Scientist: The surface this nanobody covers on its target, an aminopeptidase, is built from helices and adjoining loops and strands, with nonpolar side chains set among many charged ones.

The target is: MGDGRLDEGGAGGPAGDDDGAPDEGEVLDRIESVRLTPSEHQRVKDLVNGERMDRIRGHERRYLVVGAGGETGAGTRRDVVADLLDARTDPPAVAVRLEDFGLTPEEIRLWTRVFDVLCGRATHVVAVIEDFDGGYVWELGLLFAPSYREKLWVLKRRYPDGETERERFENGMAASHVELLLTGDRVREWVDADELRDAVDEIP

The starting nanobody is: QLQLVESGGGLVQAGGSMRLSCAASGTLDIVVMGWHRQAPGKQRELVAKIWEDLTIHDDSVKGRFTISRDNTKNTVYLQMNSLKVEDTAVYYCAARVGDLYPEDYWGQGTQVTVSS

Predicted structure:
Amino acid sequence: MGDGRLDEGGAGGPAGDDDGAPDEGEVLDRIESVRLTPSEHQRVKDLVNGERMDRIRGHERRYLVVGAGGETGAGTRRDVVADLLDARTDPPAVAVRLEDFGLTPEEIRLWTRVFDVLCGRATHVVAVIEDFDGGYVWELGLLFAPSYREKLWVLKRRYPDGETERERFENGMAASHVELLLTGDRVREWVDADELRDAVDEIP
Amino acid sequence: QLQLVESGGGLVQAGGSMRLSCAASGTLDIVVMGWHRQAPGKQRELVAKIWEDLTIHDDSVKGRFTISRDNTKNTVYLQMNSLKVEDTAVYYCAARVGDLYPEDYWGQGTQVTVSS
Repeated sequence: MGDGRLDEGGAGGPAGDDDGAPDEGEVLDRIESVRLTPSEHQRVKDLVNGERMDRIRGHERRYLVVGAGGETGAGTRRDVVADLLDARTDPPAVAVRLEDFGLTPEEIRLWTRVFDVLCGRATHVVAVIEDFDGGYVWELGLLFAPSYREKLWVLKRRYPDGETERERFENGMAASHVELLLTGDRVREWVDADELRDAVDEIP
Repeated sequence: QLQLVESGGGLVQAGGSMRLSCAASGTLDIVVMGWHRQAPGKQRELVAKIWEDLTIHDDSVKGRFTISRDNTKNTVYLQMNSLKVEDTAVYYCAARVGDLYPEDYWGQGTQVTVSS
């Protein structure tokens, strides 16, 4: 079992100045109320201190897998990647997806904060990309941060049919901003299960 | 266009084993096959799925259930070992046809009842 401990604090700012009346929780909520309500702030604290985050802290290799949601065809391939990484041993590994943390669609304001925490805690971020048009494009945008880009591996699907390749990857403005992630030396292409498995094997 | 026929369900004692089969008939290009289950009063949930030779198992069944596929027969299997009462549910075979614009097909379901 891994023995590393993650920073439990997660959130950036210190507790606010102590002027007497409200406790630290109330002052922090006021400072951050521009972004989160008090209940939302507590929800994030519960998630980052919960059993799922504890599981991650117990492993030396910690993979955050990014990609389309699980009920899509692309979601199946993203889930395969997560499963392959999660099964690794020597040293122990864990793979997680953002949705593993139980956020509802109505909790959309919390997704970015939890994603940021996961990126910070992960040893690797693995993006499984089948197009530049999926709902996960906002996550790819956040991975431009230099510290997260250092952890990033991209598993990009290739379509042998040139028209399909253009339709999936040559989308206008959305494609432009994420194409830079494909210029790194940690990009691997795949077309089928054998190539996807091989690409995953190259991730340390 | 695509028909999915499940077989193998029934009554089993806790700790026992059972094997489900699902045969797909038709000419459609099946990309993913899998099993879902629905217990009374609960939503349908994924049990396992397979894409080519790569598999996914829900955490609740890992180590106990194994999905496999016979590509020559377009048939998917679910081997269920160490069955628990909470595995009691209707099990549905599912197939995903197509890649860019996938369409899902479902079987009629087969009851699995695990008695204590």

Colleague: Every structure and effect on binding here comes from computation, not experiment. Numbering runs sequentially along each chain, without an antibody scheme.

Scientist: The binder's Glu52, in CDR2, rests against target Ala193 and hydrogen-bonds to its backbone. What does Glu52 to His do?

Colleague: It underperforms the start in silico. Histidine still meets Ala193, but the hydrogen bond goes, which may explain the drop. Binder Trp51 also loses target Trp190.

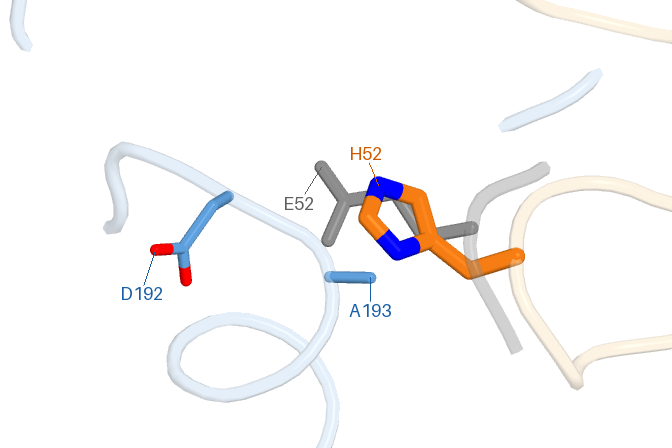
Glu52 to His beside target Asp192 and Ala193, with the old side chain gray, the new orange and the target blue. Each close-up shows one of several predicted models, with close polar atoms joined by dashes; the discussion ignores those that don't recur across predictions.

Scientist: Binder Trp51 lies against target Arg77, Trp190, Asp192, Ala193 and Leu196. How about Trp51 to Phe?

Colleague: The modelled interaction gets much weaker, and no reliable binding arrangement emerges. The smaller ring probably cannot span the same surface.

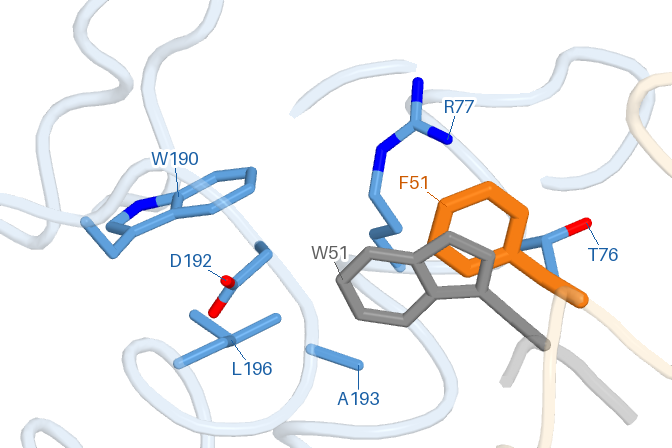
Trp51 to Phe among target Arg77, Trp190, Asp192, Ala193 and Leu196.

Scientist: And Leu54 to Val? That CDR2 leucine touches Val80 and Ala193 on the target's helices.

Colleague: It is far less likely to bind, by the model, which cannot place it with confidence. Valine may be too short to bridge those residues.

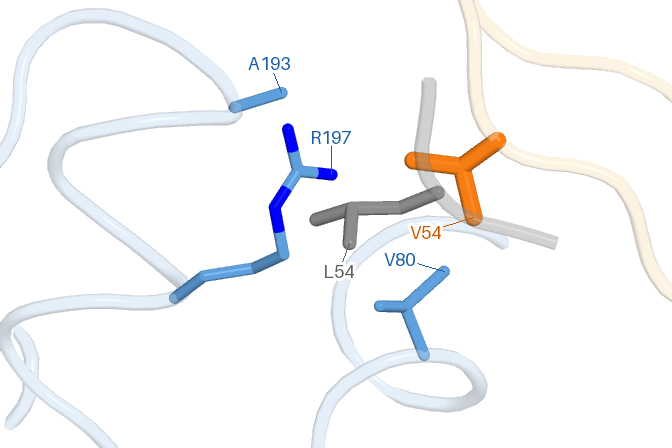
Leu54 to Val near target Val80, Ala193 and Arg197.

Scientist: Its neighbour Thr55 only grazes target Asp83. What comes of Thr55 to Tyr?

Colleague: The prediction is essentially unchanged. Tyrosine brushes target Val80 and Asp83, apparently adding little packing, while binder Lys49 loses its hydrogen bond to the backbone of target Gly70.

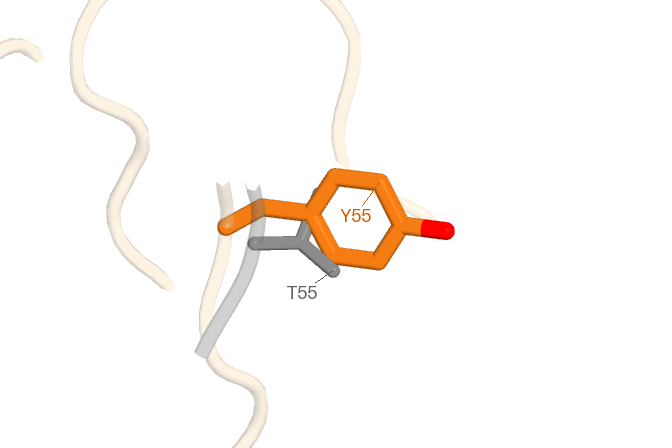
Thr55 to Tyr, with no target residue close enough to draw.

Scientist: What about Thr55 to Pro, at that same glancing contact?

Colleague: This candidate outperforms the start in silico and becomes the working design. Proline also just skims Asp83, so contacts don't explain the gain. Its ring might steady the backbone in a useful shape.

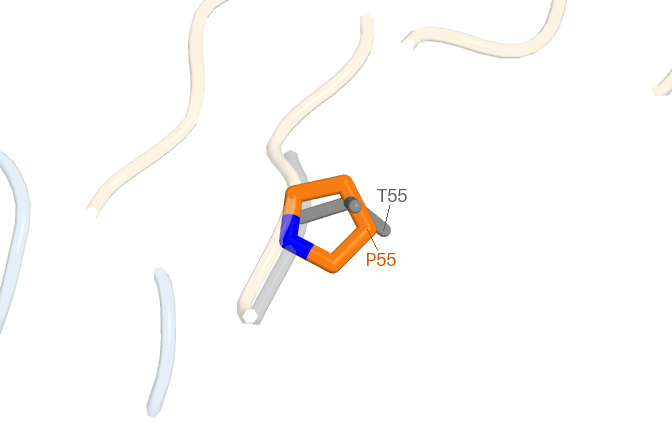
Thr55 to Pro, with no target residue within drawing range.

Scientist: Back between target Val80 and Ala193, how does Leu54 to Ile fare?

Colleague: It is far inferior to the working design by the score, with no dependable pose. Isoleucine matches leucine in size, so branching next to the backbone is a likely problem, one valine shares.

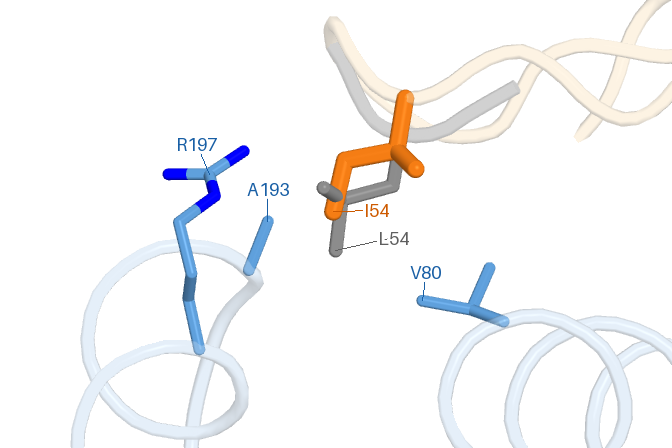
Leu54 to Ile near target Val80, Ala193 and Arg197.

Scientist: In CDR3, Asp99 forms salt bridges with target Arg77 and Arg157 but sits near the like-charged Glu130. What follows from Asp99 to Ile?

Colleague: That is expected to hurt badly, and the binder's placement becomes uncertain. Losing the salt bridges presumably outweighs any relief from repulsion.

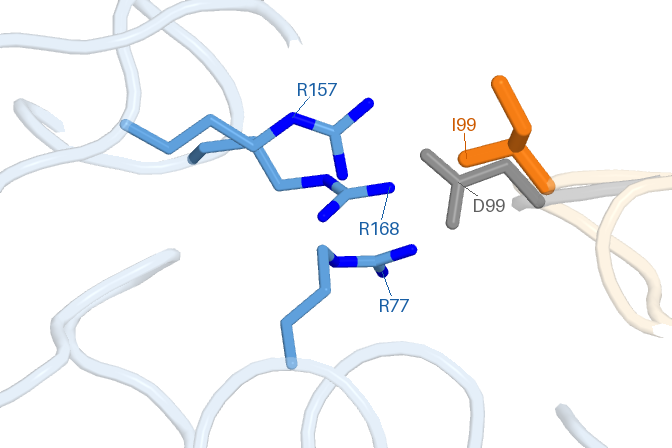
Asp99 to Ile, laid onto the earlier design's pose, with target Arg77, Arg157 and Arg168.

Scientist: Ile56 in CDR2 leans on target Asp79, Val80 and Asp83. And Ile56 to Val?

Colleague: The modelled interaction gets stronger, so Val56 joins Pro55 in the working design. Valine keeps Asp79 and Val80 but releases Asp83, which now hydrogen-bonds to the backbone of binder His57. Framework Lys62 gains a salt bridge to target Asp86. Trimming the side chain may let this stretch settle against the helix.

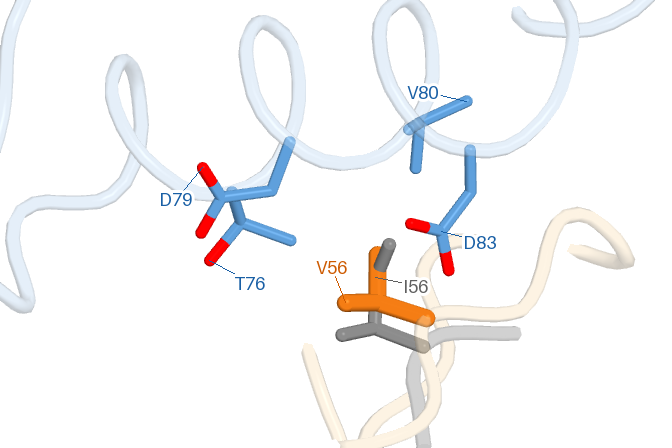
Ile56 to Val beside target Thr76, Asp79, Val80 and Asp83.

Scientist: Binder Asp53 pairs with target Arg197, close to the target's negative Asp194. How does Asp53 to Leu compare?

Colleague: By the model, it is less likely to bind. Leucine makes no lasting target contact, suggesting that the salt bridge is worth having despite the nearby acid.

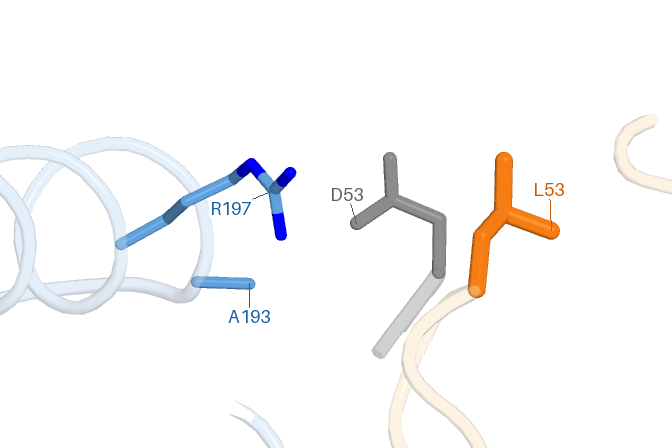
Asp53 to Leu near target Ala193 and Arg197.

Scientist: Val32 in CDR1 sits against target Thr76. What happens with Val32 to Tyr?

Colleague: It underperforms by a wide margin in silico. Tyrosine still touches Thr76, but binder Leu100 loses target Arg168. The bulky ring may shift how the nanobody sits.

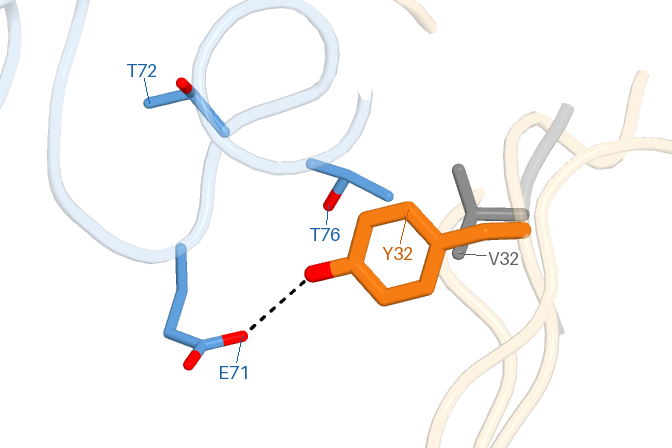
Val32 to Tyr beside target Glu71, Thr72 and Thr76.

Scientist: What about Glu52 to Ser, where glutamate bonds to the backbone of target Ala193?

Colleague: It scores about level with the working design. Serine only grazes Ala193, binder Trp51 loses target Trp190, and binder Asp99 is no longer close to target Glu130. The hydrogen bond thus looks dispensable, and its loss alone may not explain the histidine result.

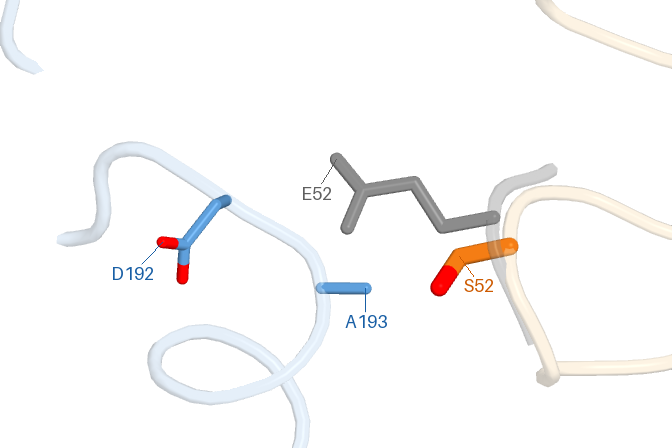
Glu52 to Ser beside target Asp192 and Ala193.

Scientist: And Leu54 to Tyr, at the contact with target Val80 and Ala193?

Colleague: The modelled interaction weakens sharply. Tyrosine keeps both partners and adds packing and a hydrogen bond with target Arg197, while binder Leu100 picks up target Thr164 and binder Asp53 parts from target Asp194. However, binder Trp51 trades target Trp190 and Asp192 for Val80, so the ring may be displacing the tryptophan.

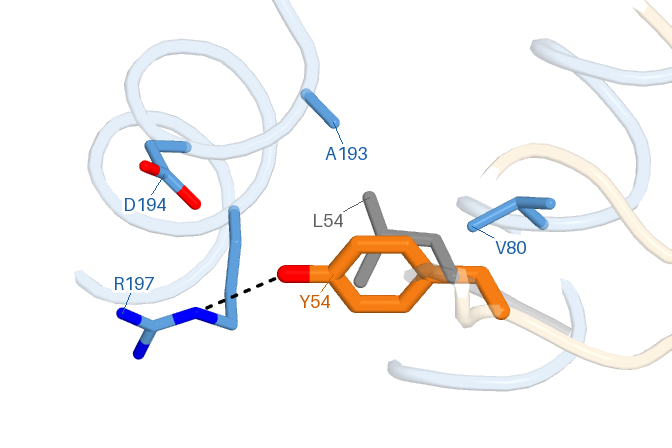
Leu54 to Tyr among target Val80, Ala193, Asp194 and Arg197.

Scientist: How does Leu54 to Phe do against those same partners, Val80 and Ala193?

Colleague: By the score, it is far inferior to the working design. It touches both, plus Arg197, and Trp51 again loses Trp190 and Asp192. With or without a hydroxyl, a ring seems to crowd a site shaped for leucine.

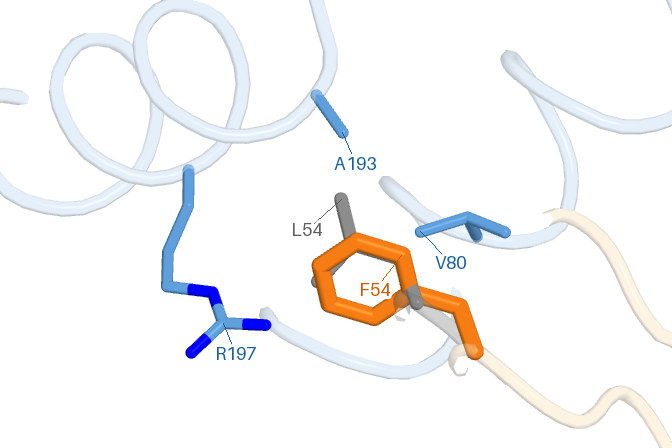
Leu54 to Phe near target Val80, Ala193 and Arg197.

Scientist: Tyr101 in CDR3 has no persistent contact with the target. What does Tyr101 to His change?

Colleague: Predicted binding stays about the same. Histidine finds no stable partner either, which is probably why the swap matters so little. Tyrosine stays.

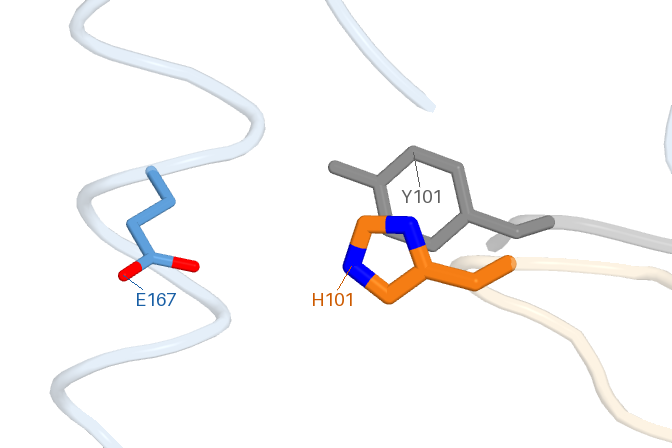
Tyr101 to His near target Glu167.

Scientist: Take Trp51 to Arg, where the ring meets a patch including target Arg77, Asp192 and Leu196. What is predicted?

Colleague: It is expected to hurt greatly, and no convincing complex results. Arginine lacks the broad aromatic face, and its charge may be repelled by Arg77.

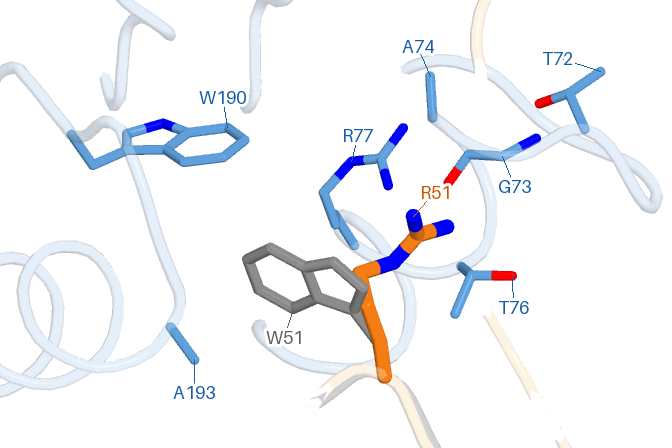
Trp51 to Arg, laid onto the earlier design's pose, with target Thr76, Arg77, Trp190 and Ala193.

Scientist: And Asp99 to Arg, at the salt bridges with target Arg77 and Arg157?

Colleague: The model makes this candidate much less likely to bind and leaves its position unresolved. A positive charge facing those arginines probably turns attraction into repulsion. Like isoleucine, it points to a need for an acid here.

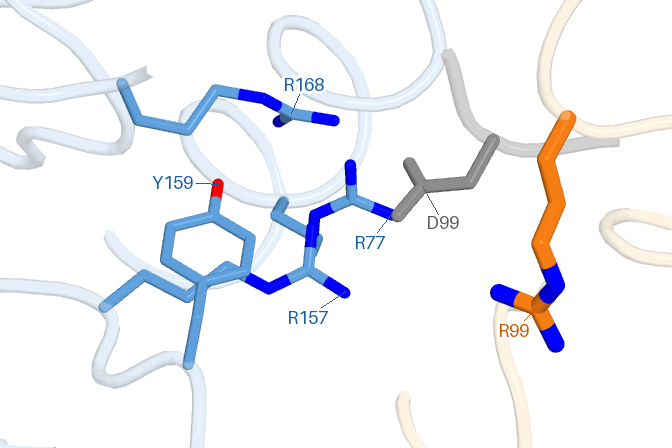
Asp99 to Arg among target Arg77, Arg157, Tyr159 and Arg168.

Scientist: In the working design, Arg96 of CDR3 lies along target loop residues Glu71 and Thr72, hydrogen-bonding to their backbones. What about Arg96 to Val?

Colleague: That is superior by the score, and Val96 is carried forward. Valine only brushes target Glu71 and Gly73, so the contacts don't account for it. Perhaps immobilizing arginine and stripping away its water costs more than its bonds return, or valine better supports the shape of CDR3.

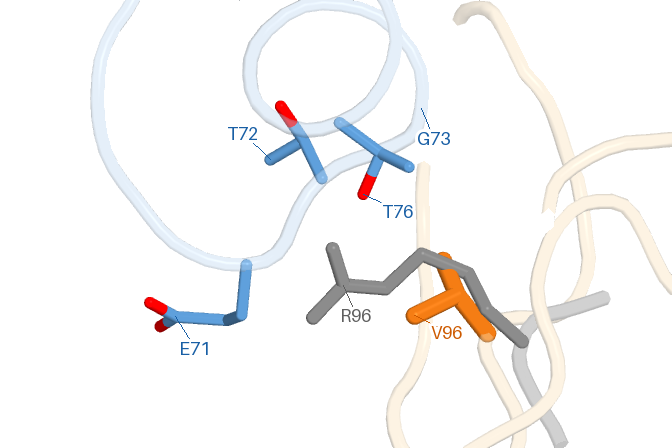
Arg96 to Val beside target Glu71, Thr72, Gly73 and Thr76.

Scientist: Lys49 in CDR2 presses against target Thr76 and Asp79, with a hydrogen bond to the first and a salt bridge to the second. How does Lys49 to Tyr fare?

Colleague: It underperforms severely in silico, giving no trustworthy pose. Tyrosine cannot supply the positive charge, and its rigid ring may not fit where lysine does.

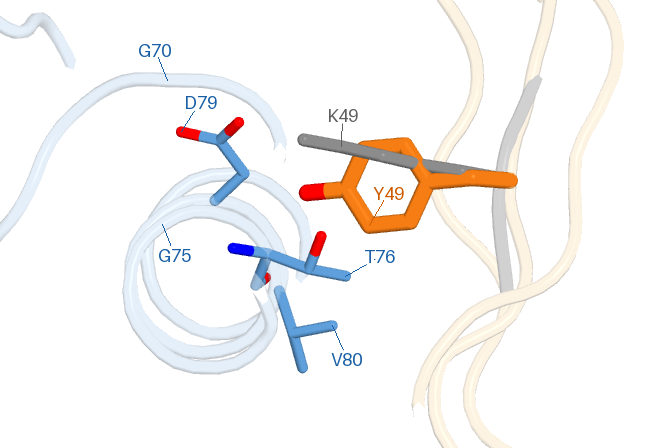
Lys49 to Tyr, laid onto the earlier design's pose, with target Gly70, Thr76, Asp79 and Val80.

Scientist: Which candidate ranks highest overall?

Colleague: The one combining Thr55 to Pro, Ile56 to Val and Arg96 to Val. It far outperforms the start in silico, with a confidently predicted interface.

Its sequence is: QLQLVESGGGLVQAGGSMRLSCAASGTLDIVVMGWHRQAPGKQRELVAKIWEDLPVHDDSVKGRFTISRDNTKNTVYLQMNSLKVEDTAVYYCAAVVGDLYPEDYWGQGTQVTVSS

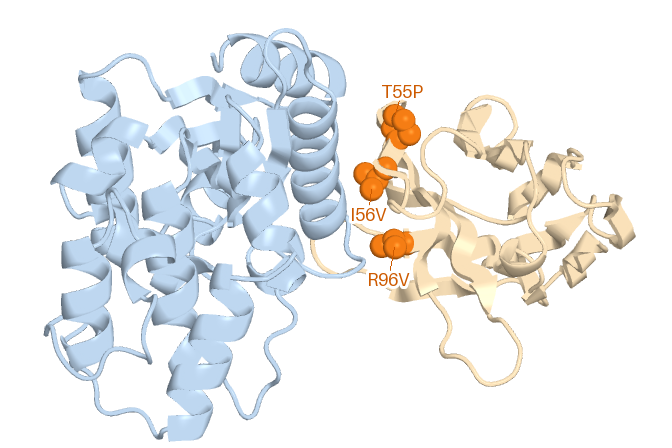
The whole final complex, with the target pale blue, the binder pale orange and side chains differing from the start as orange spheres.

Scientist: So what does this target want from a binder?

Colleague: The predictions favor a closely fitted nonpolar centre in CDR2: Trp51 spread across target Arg77, Asp192, Ala193 and Leu196, and Leu54 bridging target Val80 and Ala193. Around it they favor complementary charges, with binder Lys49 facing target Asp79, binder Asp53 facing Arg197, binder Asp99 facing Arg77 and Arg157, and binder Lys62 reaching Asp83 and Asp86.

Compact side chains are preferred at binder positions 32, 55, 56 and 96, with proline at 55 and valine at the others. Position 101 tolerates histidine, whereas 52 accepts serine but fares worse with histidine. The predictions argue against replacing Trp51, reshaping Leu54, putting a large ring at 32 or removing the charges at 49, 53 and 99, and against assuming that extra contacts make a better design.